Target, a bacterial four-helix bundle protein: MNKDSEFKGEPRIKDIRERIFAFAVRIVKLCQYLEKDTKVSKTLIIQLLKAGTSVGANLEEAQAGQSKPDFISKNAISLKEIRAADYWLRLILATNNFEEKVKSGIEELIGESSEIGKIIGSIIISAKKEV

Starting design, a 91-residue minibinder: SLVIKLLNAIENSPDFESSGNEFDEFADLLIESDDADEAIELMEVFDKFLKFKSRYLSRKLKEKGGGNLSVSEFEEVFKEANRDALKELES

The site was a largely helical surface, with hydrophobic target residues such as Leu79, Tyr87, Leu91 and Ile125 lying among the basic Lys80, Arg83 and Lys128. The starting binder covered it mainly with its second and third helices. All structures and binding effects here are predictions, not experimental findings.

Each candidate was made from the reference, the best design up to that point, and compared with it. Mutations are always in the binder.

## Candidate 1: V71W

V71W improved predicted binding and became the reference. Neither valine nor tryptophan at this position in the fourth helix held a steady contact with the target, so the contacts did not explain the gain.

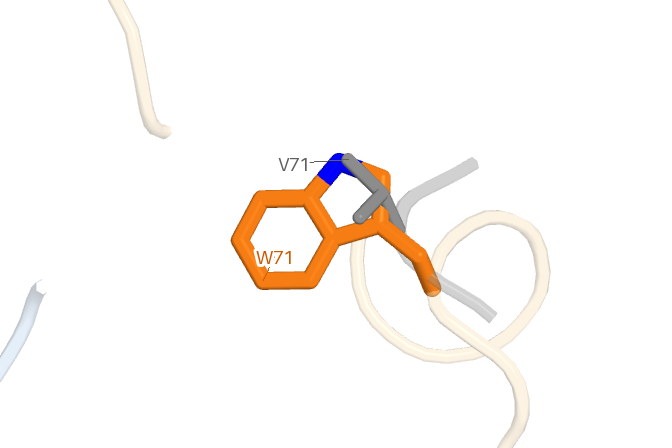
V71W, with the old binder laid onto the new pose and no target residue near enough to draw; close-ups show old side chains in gray, new ones in orange and target residues in blue. Throughout, dashed lines are the polar contacts of just the one model drawn; a bond that most other predictions lack is treated as absent in the text.

## Candidate 2: F74A

With F74A, predicted affinity was far lower. The phenylalanine, in the fourth helix, had rested on the target's Leu91, whereas alanine made no lasting contact. The binder's Phe16 and Phe78 picked up Leu91, but apparently could not make up for the missing ring.

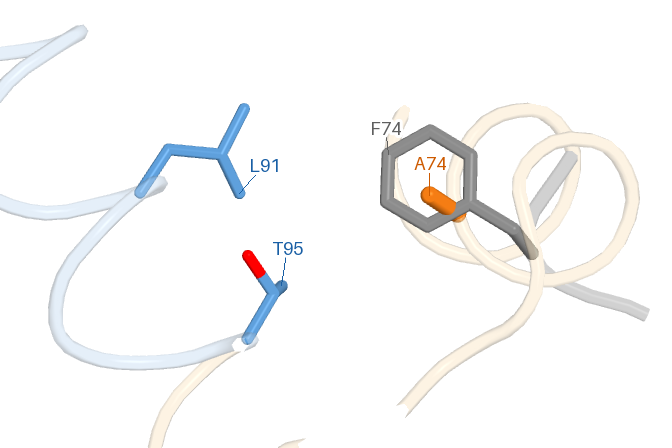
F74A beside target residues Leu91 and Thr95.

## Candidate 3: A39F, S54L, F74L

The combination of A39F, S54L and F74L ranked lower. In the third helix, Phe39 traded the target's Lys128 for Leu79, Gly121, Ile124 and Ile125, while Leu54 spread over Tyr87, Arg90 and Leu91. However, Leu74 lost hold of Leu91, and the binder's Phe26 and Met43 lost Leu79 and Ile124, respectively. The added bulk may have displaced existing packing, though no mutation could be singled out.

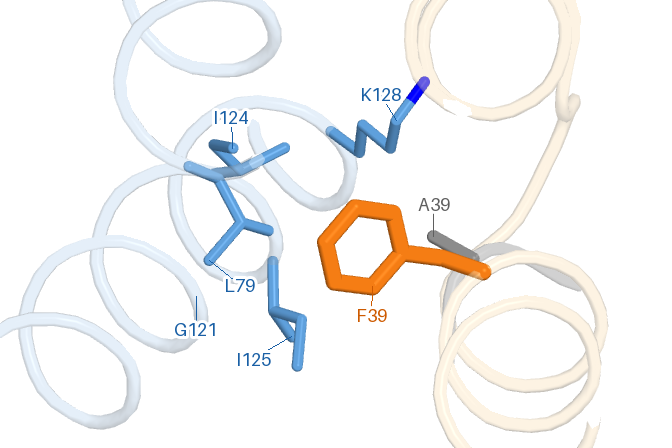
A39F with target residues Leu79, Gly121, Ile124, Ile125 and Lys128.

## Candidate 4: L61M

L61M left predicted binding essentially unchanged and was not kept. Leucine, late in the third helix, lay against the target's Ala94, and methionine also reached Thr95. Extra reach at this edge seemed to add little.

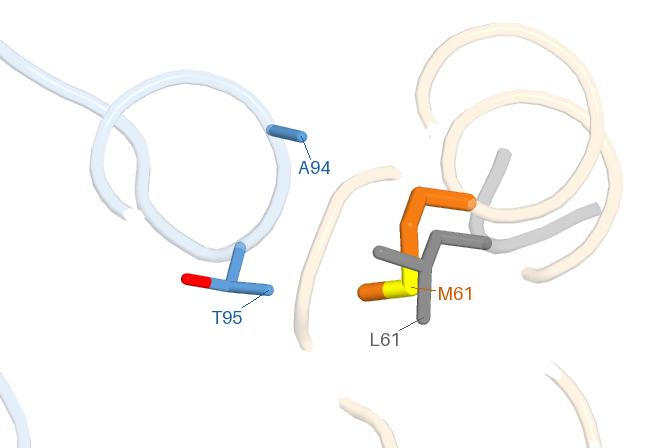
L61M next to the target's Ala94 and Thr95.

## Candidate 5: F16W, A39N, F78L

Together, F16W, A39N and F78L reduced predicted binding. Phe16, in the second helix, had nestled against the target's Thr43, Leu44 and Trp88, but the larger tryptophan kept only Thr43. Leu78 merely grazed the target's Tyr87, where phenylalanine had packed. Asn39 gained a hydrogen bond to the target's Lys128 as the binder's Ser33 lost one. Poorer fit at the two aromatic positions was a plausible cause.

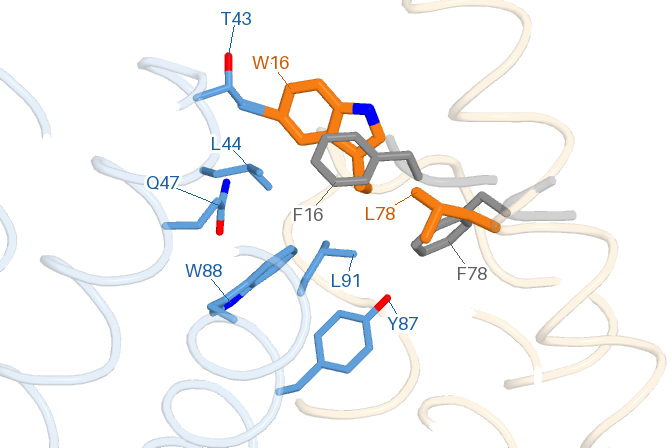
F16W and F78L among target residues Thr43, Leu44, Gln47, Tyr87, Trp88 and Leu91.

## Candidate 6: F26H

F26H scored far below the reference. From the second helix, phenylalanine had covered the target's Leu79 and Lys80, while histidine only brushed Leu79 and Arg83. The binder's Leu30 also lost its packing on Ala76, as did Asp47 and Leu50 on Arg83. A smaller, polar ring probably suited this hydrophobic spot poorly and loosened its surroundings.

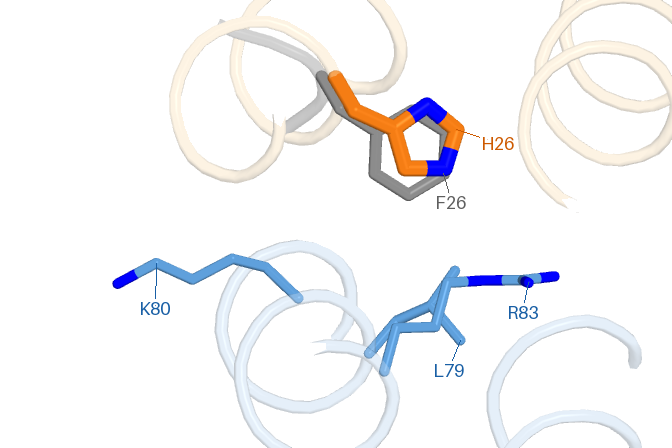
F26H with the target's Leu79, Lys80 and Arg83.

## Candidate 7: A39V, L61V, N82H

Predicted affinity was higher with A39V, L61V and N82H, and this candidate became the reference. Val39 stayed against the target's Lys128, Val61 shifted from Ala94 to Thr95, and position 82 still had no steady target contact. Elsewhere, the binder's Trp71 reached Thr43, and the Ile31 backbone gained a hydrogen bond to Lys128 while Ser33 lost one. The compact valines may have let the binder settle better, but the credit belonged to the set.

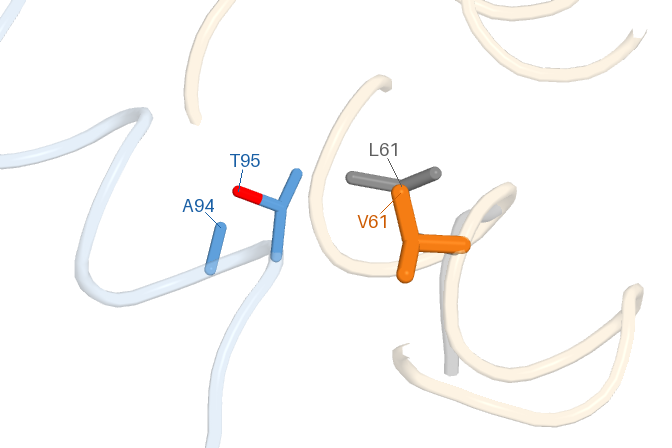
L61V near target residues Ala94 and Thr95.

## Candidate 8: G67A

G67A was predicted to be harmless, with no clear gain, and was set aside. This loop glycine had skimmed the target's Thr95, and alanine leaned on Asn96 instead. The methyl group seemed to fit at the rim without contributing much.

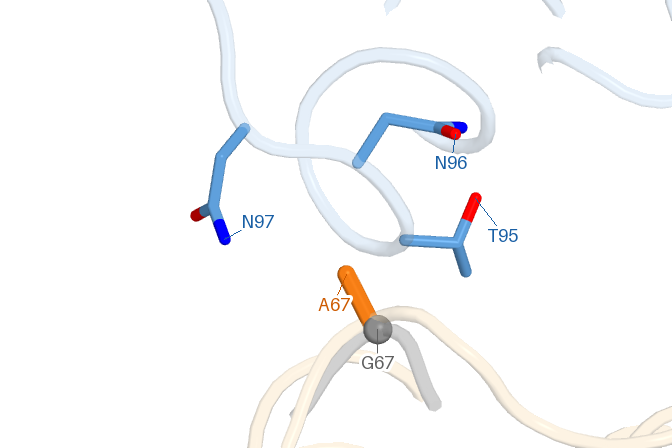
G67A alongside the target's Thr95, Asn96 and Asn97.

## Candidate 9: D15P, G20P, S58K

D15P, G20P and S58K together sharply reduced predicted binding. Positions 15 and 20 had no steady target contact before or after, and Lys58 packed on the target's Ala94, which serine had hardly reached. These contacts did not account for the loss. Proline lacks a backbone NH, so Pro20 may have distorted the second helix.

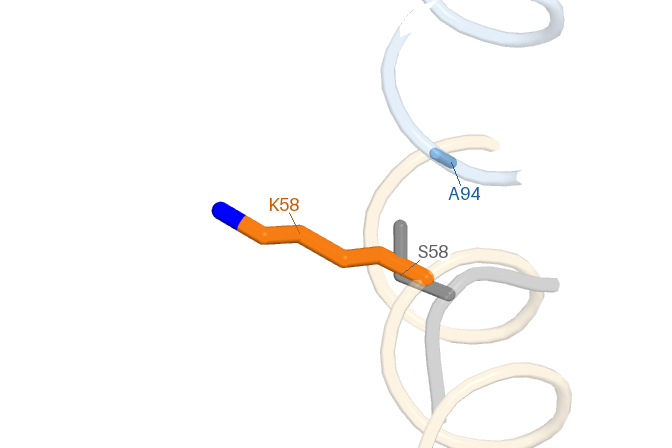
S58K beside the target's Ala94.

## Candidate 10: F23Y, F26E, I31Q

The candidate carrying F23Y, F26E and I31Q, all in the second helix, ranked far lower. Tyr23 kept the target's Arg83 and Tyr87 but lost Ala84. Glu26 gave up Leu79 and Lys80 for a salt bridge with Arg83, and Gln31 hydrogen-bonded to Ser73 but lost the backbone bond to Lys128. The binder's Ala27, Leu30 and Met43 also shed packing. As F26H had suggested, a polar group at position 26 probably could not replace hydrophobic cover.

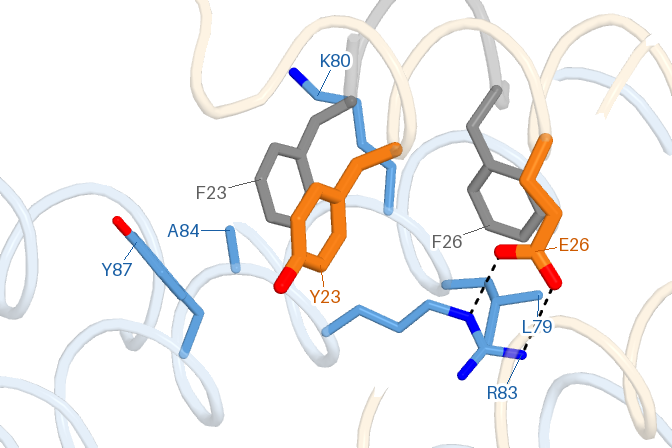
F23Y and F26E with target residues Leu79, Lys80, Arg83, Ala84 and Tyr87.

## Candidate 11: F16Y, M43F, L50V

As a group, F16Y, M43F and L50V were predicted to be very harmful. The complex could not be modelled reliably, leaving the new contacts unknown. In the reference, Phe16 had occupied the target's Trp88 patch, Leu50 had lain along Arg83, and Met43 had fitted among Leu79, Gly121, Ile124 and Ile125. A rigid ring might not fit where flexible methionine did, although either other mutation could have contributed.

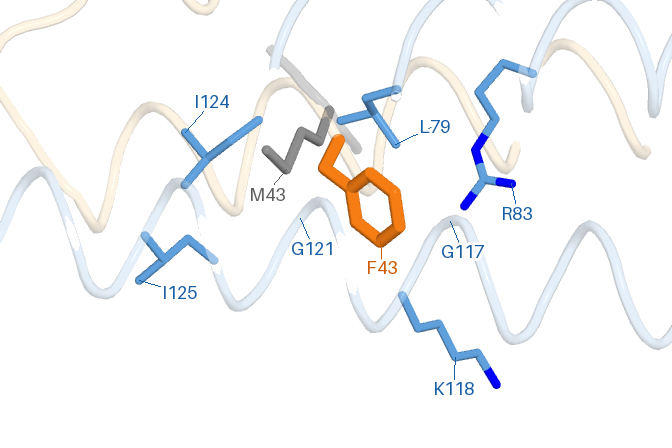
M43F amid target residues including Leu79, Arg83, Gly121, Ile124 and Ile125.

## Candidate 12: D24K

D24K lowered predicted affinity. The aspartate, in the second helix, had formed a salt bridge with the target's Lys80, and lysine found no stable partner. Reversing the charge removed an attraction and probably added repulsion.

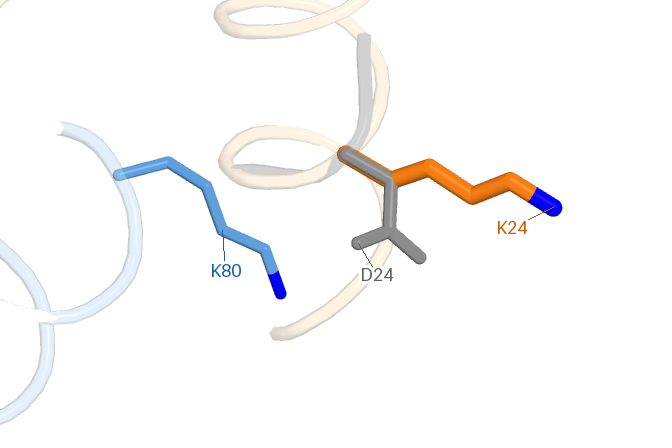
D24K and the target's Lys80.

## Candidate 13: I31E, I40M, D47S

Predicted binding was about the same with I31E, I40M and D47S, so the reference stayed. Glu31 lost the target's Ala76 but hydrogen-bonded to Ser73 and kept its backbone bond to Lys128. Met40 sat on Ile125 as isoleucine had. Ser47 gave up the salt bridge to Arg83, which also lost the binder's Leu50 but gained a hydrogen bond to the Met43 backbone. Either that bridge mattered little or the gains offset it.

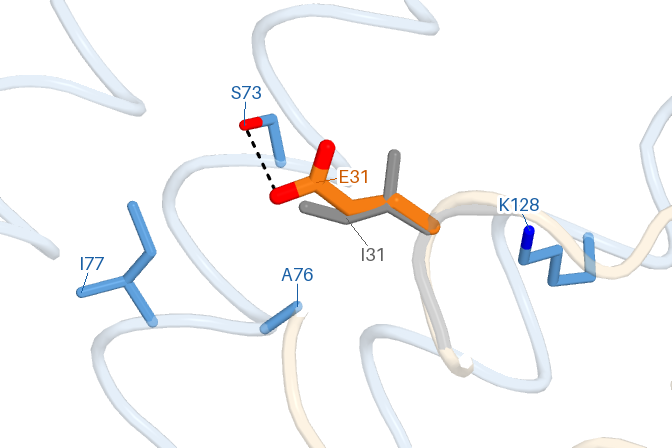
I31E with target residues Ser73, Ala76, Ile77 and Lys128.

## Candidate 14: F16L

F16L scored below the reference. Leucine lost the target's Thr43 and Leu44 and scarcely met Trp88, and the binder's Trp71 also came off Thr43. Since tryptophan had lost contacts here too, the patch appeared to suit phenylalanine's particular shape.

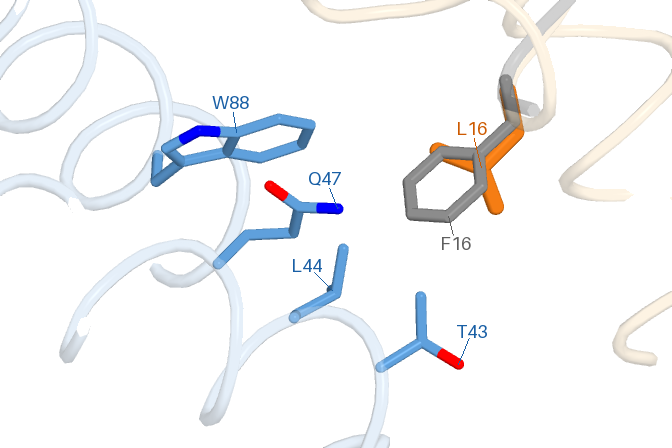
F16L near the target's Thr43, Leu44, Gln47 and Trp88.

## Candidate 15: F26T, L50Y, W71R

Combining F26T, L50Y and W71R made predicted affinity much lower. The placement of the binder was too uncertain to assign contacts. The original residues had packed on the target's Leu79 and Lys80, Arg83, and Thr43, respectively. Losing Phe26 was a likely contributor, and the two new positive or bulky side chains could have added to the cost.

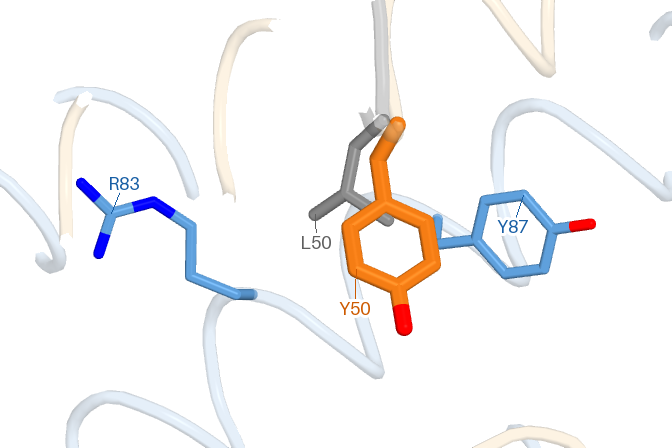
L50Y, with the variant laid onto the earlier design's pose, beside target residues Arg83 and Tyr87.

## Candidate 16: F23L, L57Y, F74V

F23L, L57Y and F74V jointly ranked lower. Leu23 kept the target's Ala84 and touched Lys80, but left Arg83 and Tyr87. Tyr57 added Ala94 to its contact with Leu91, and Val74 retained Leu91 and Thr95. The binder's Asn68 and Leu69 gained hydrogen bonds to the target backbone. These additions may have been outweighed by the loss of aromatic surface at positions 23 and 74.

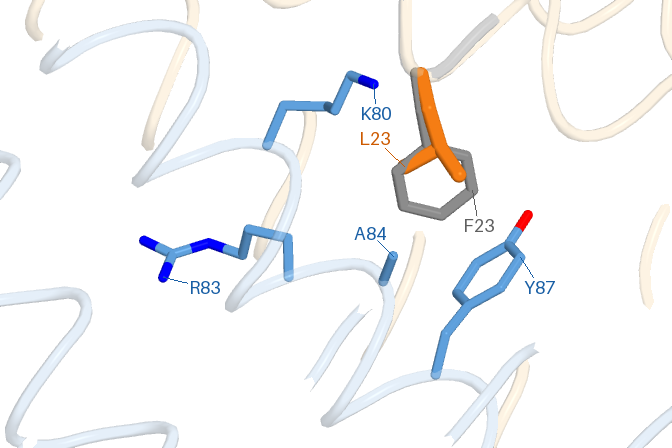
F23L with target residues Lys80, Arg83, Ala84 and Tyr87.

## Candidate 17: K53A

K53A reduced predicted binding. The lysine, in the third helix, had lain against the target's Tyr87, which alanine could barely reach. Its long aliphatic stem probably provided useful packing on the ring.

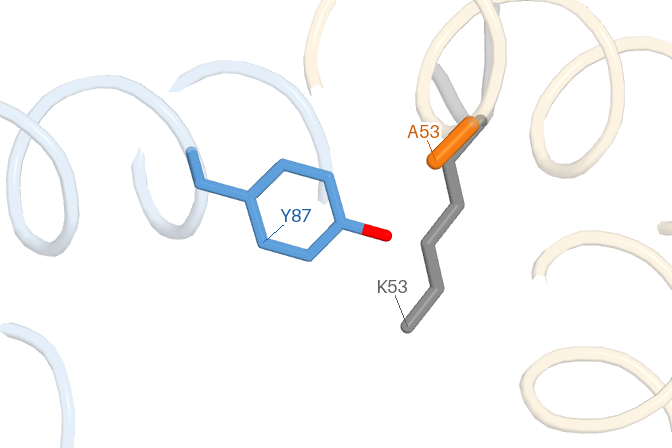
K53A next to the target's Tyr87.

## The final design and what the target favors

Candidate 7 was the best overall, carrying A39V, L61V, V71W and N82H. It ranked far higher than the starting design, and its interface was predicted with confidence.

Final sequence: SLVIKLLNAIENSPDFESSGNEFDEFADLLIESDDADEVIELMEVFDKFLKFKSRYLSRKVKEKGGGNLSWSEFEEVFKEAHRDALKELES

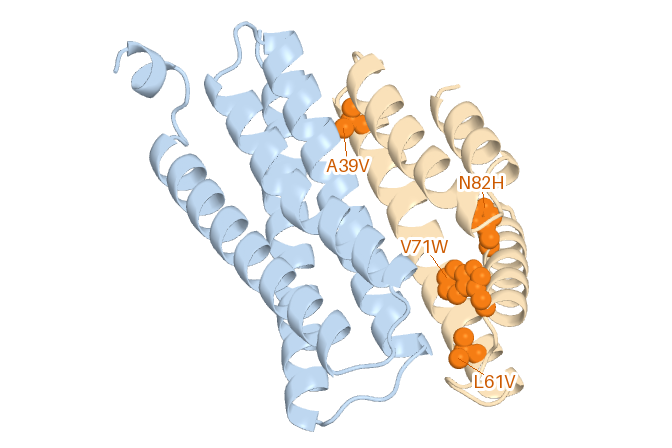
The whole final complex, with the target in pale blue, the binder in pale orange and side chains that differ from the start as orange spheres.

The predictions favored well-fitted phenylalanines on the binder. Single mutations supported Phe26 over the target's Leu79 and Lys80, Phe74 on Leu91, and Phe16 against Thr43, Leu44 and Trp88. They also supported an acid at position 24 facing Lys80, a long side chain at 53 along Tyr87, and tryptophan over valine at 71.

Evidence from combined mutations was less certain. It favored keeping the binder's Phe23 and Phe78 on the target's Tyr87, flexible Met43 by Gly121 and Ile124, and Leu50 along Arg83, with small hydrophobic residues at 39 and 61. Binder positions 61 and 67 tolerated single substitutions, while 31, 40 and 47 tolerated a joint one.

The predictions argued against polar residues at binder position 26, shrinking the interface rings, and a positive charge facing the target's Lys80. More tentatively, they disfavored proline in the second helix and bulky rings at 39 or 43. New hydrogen bonds and salt bridges generally did not rescue candidates that had lost aromatic packing.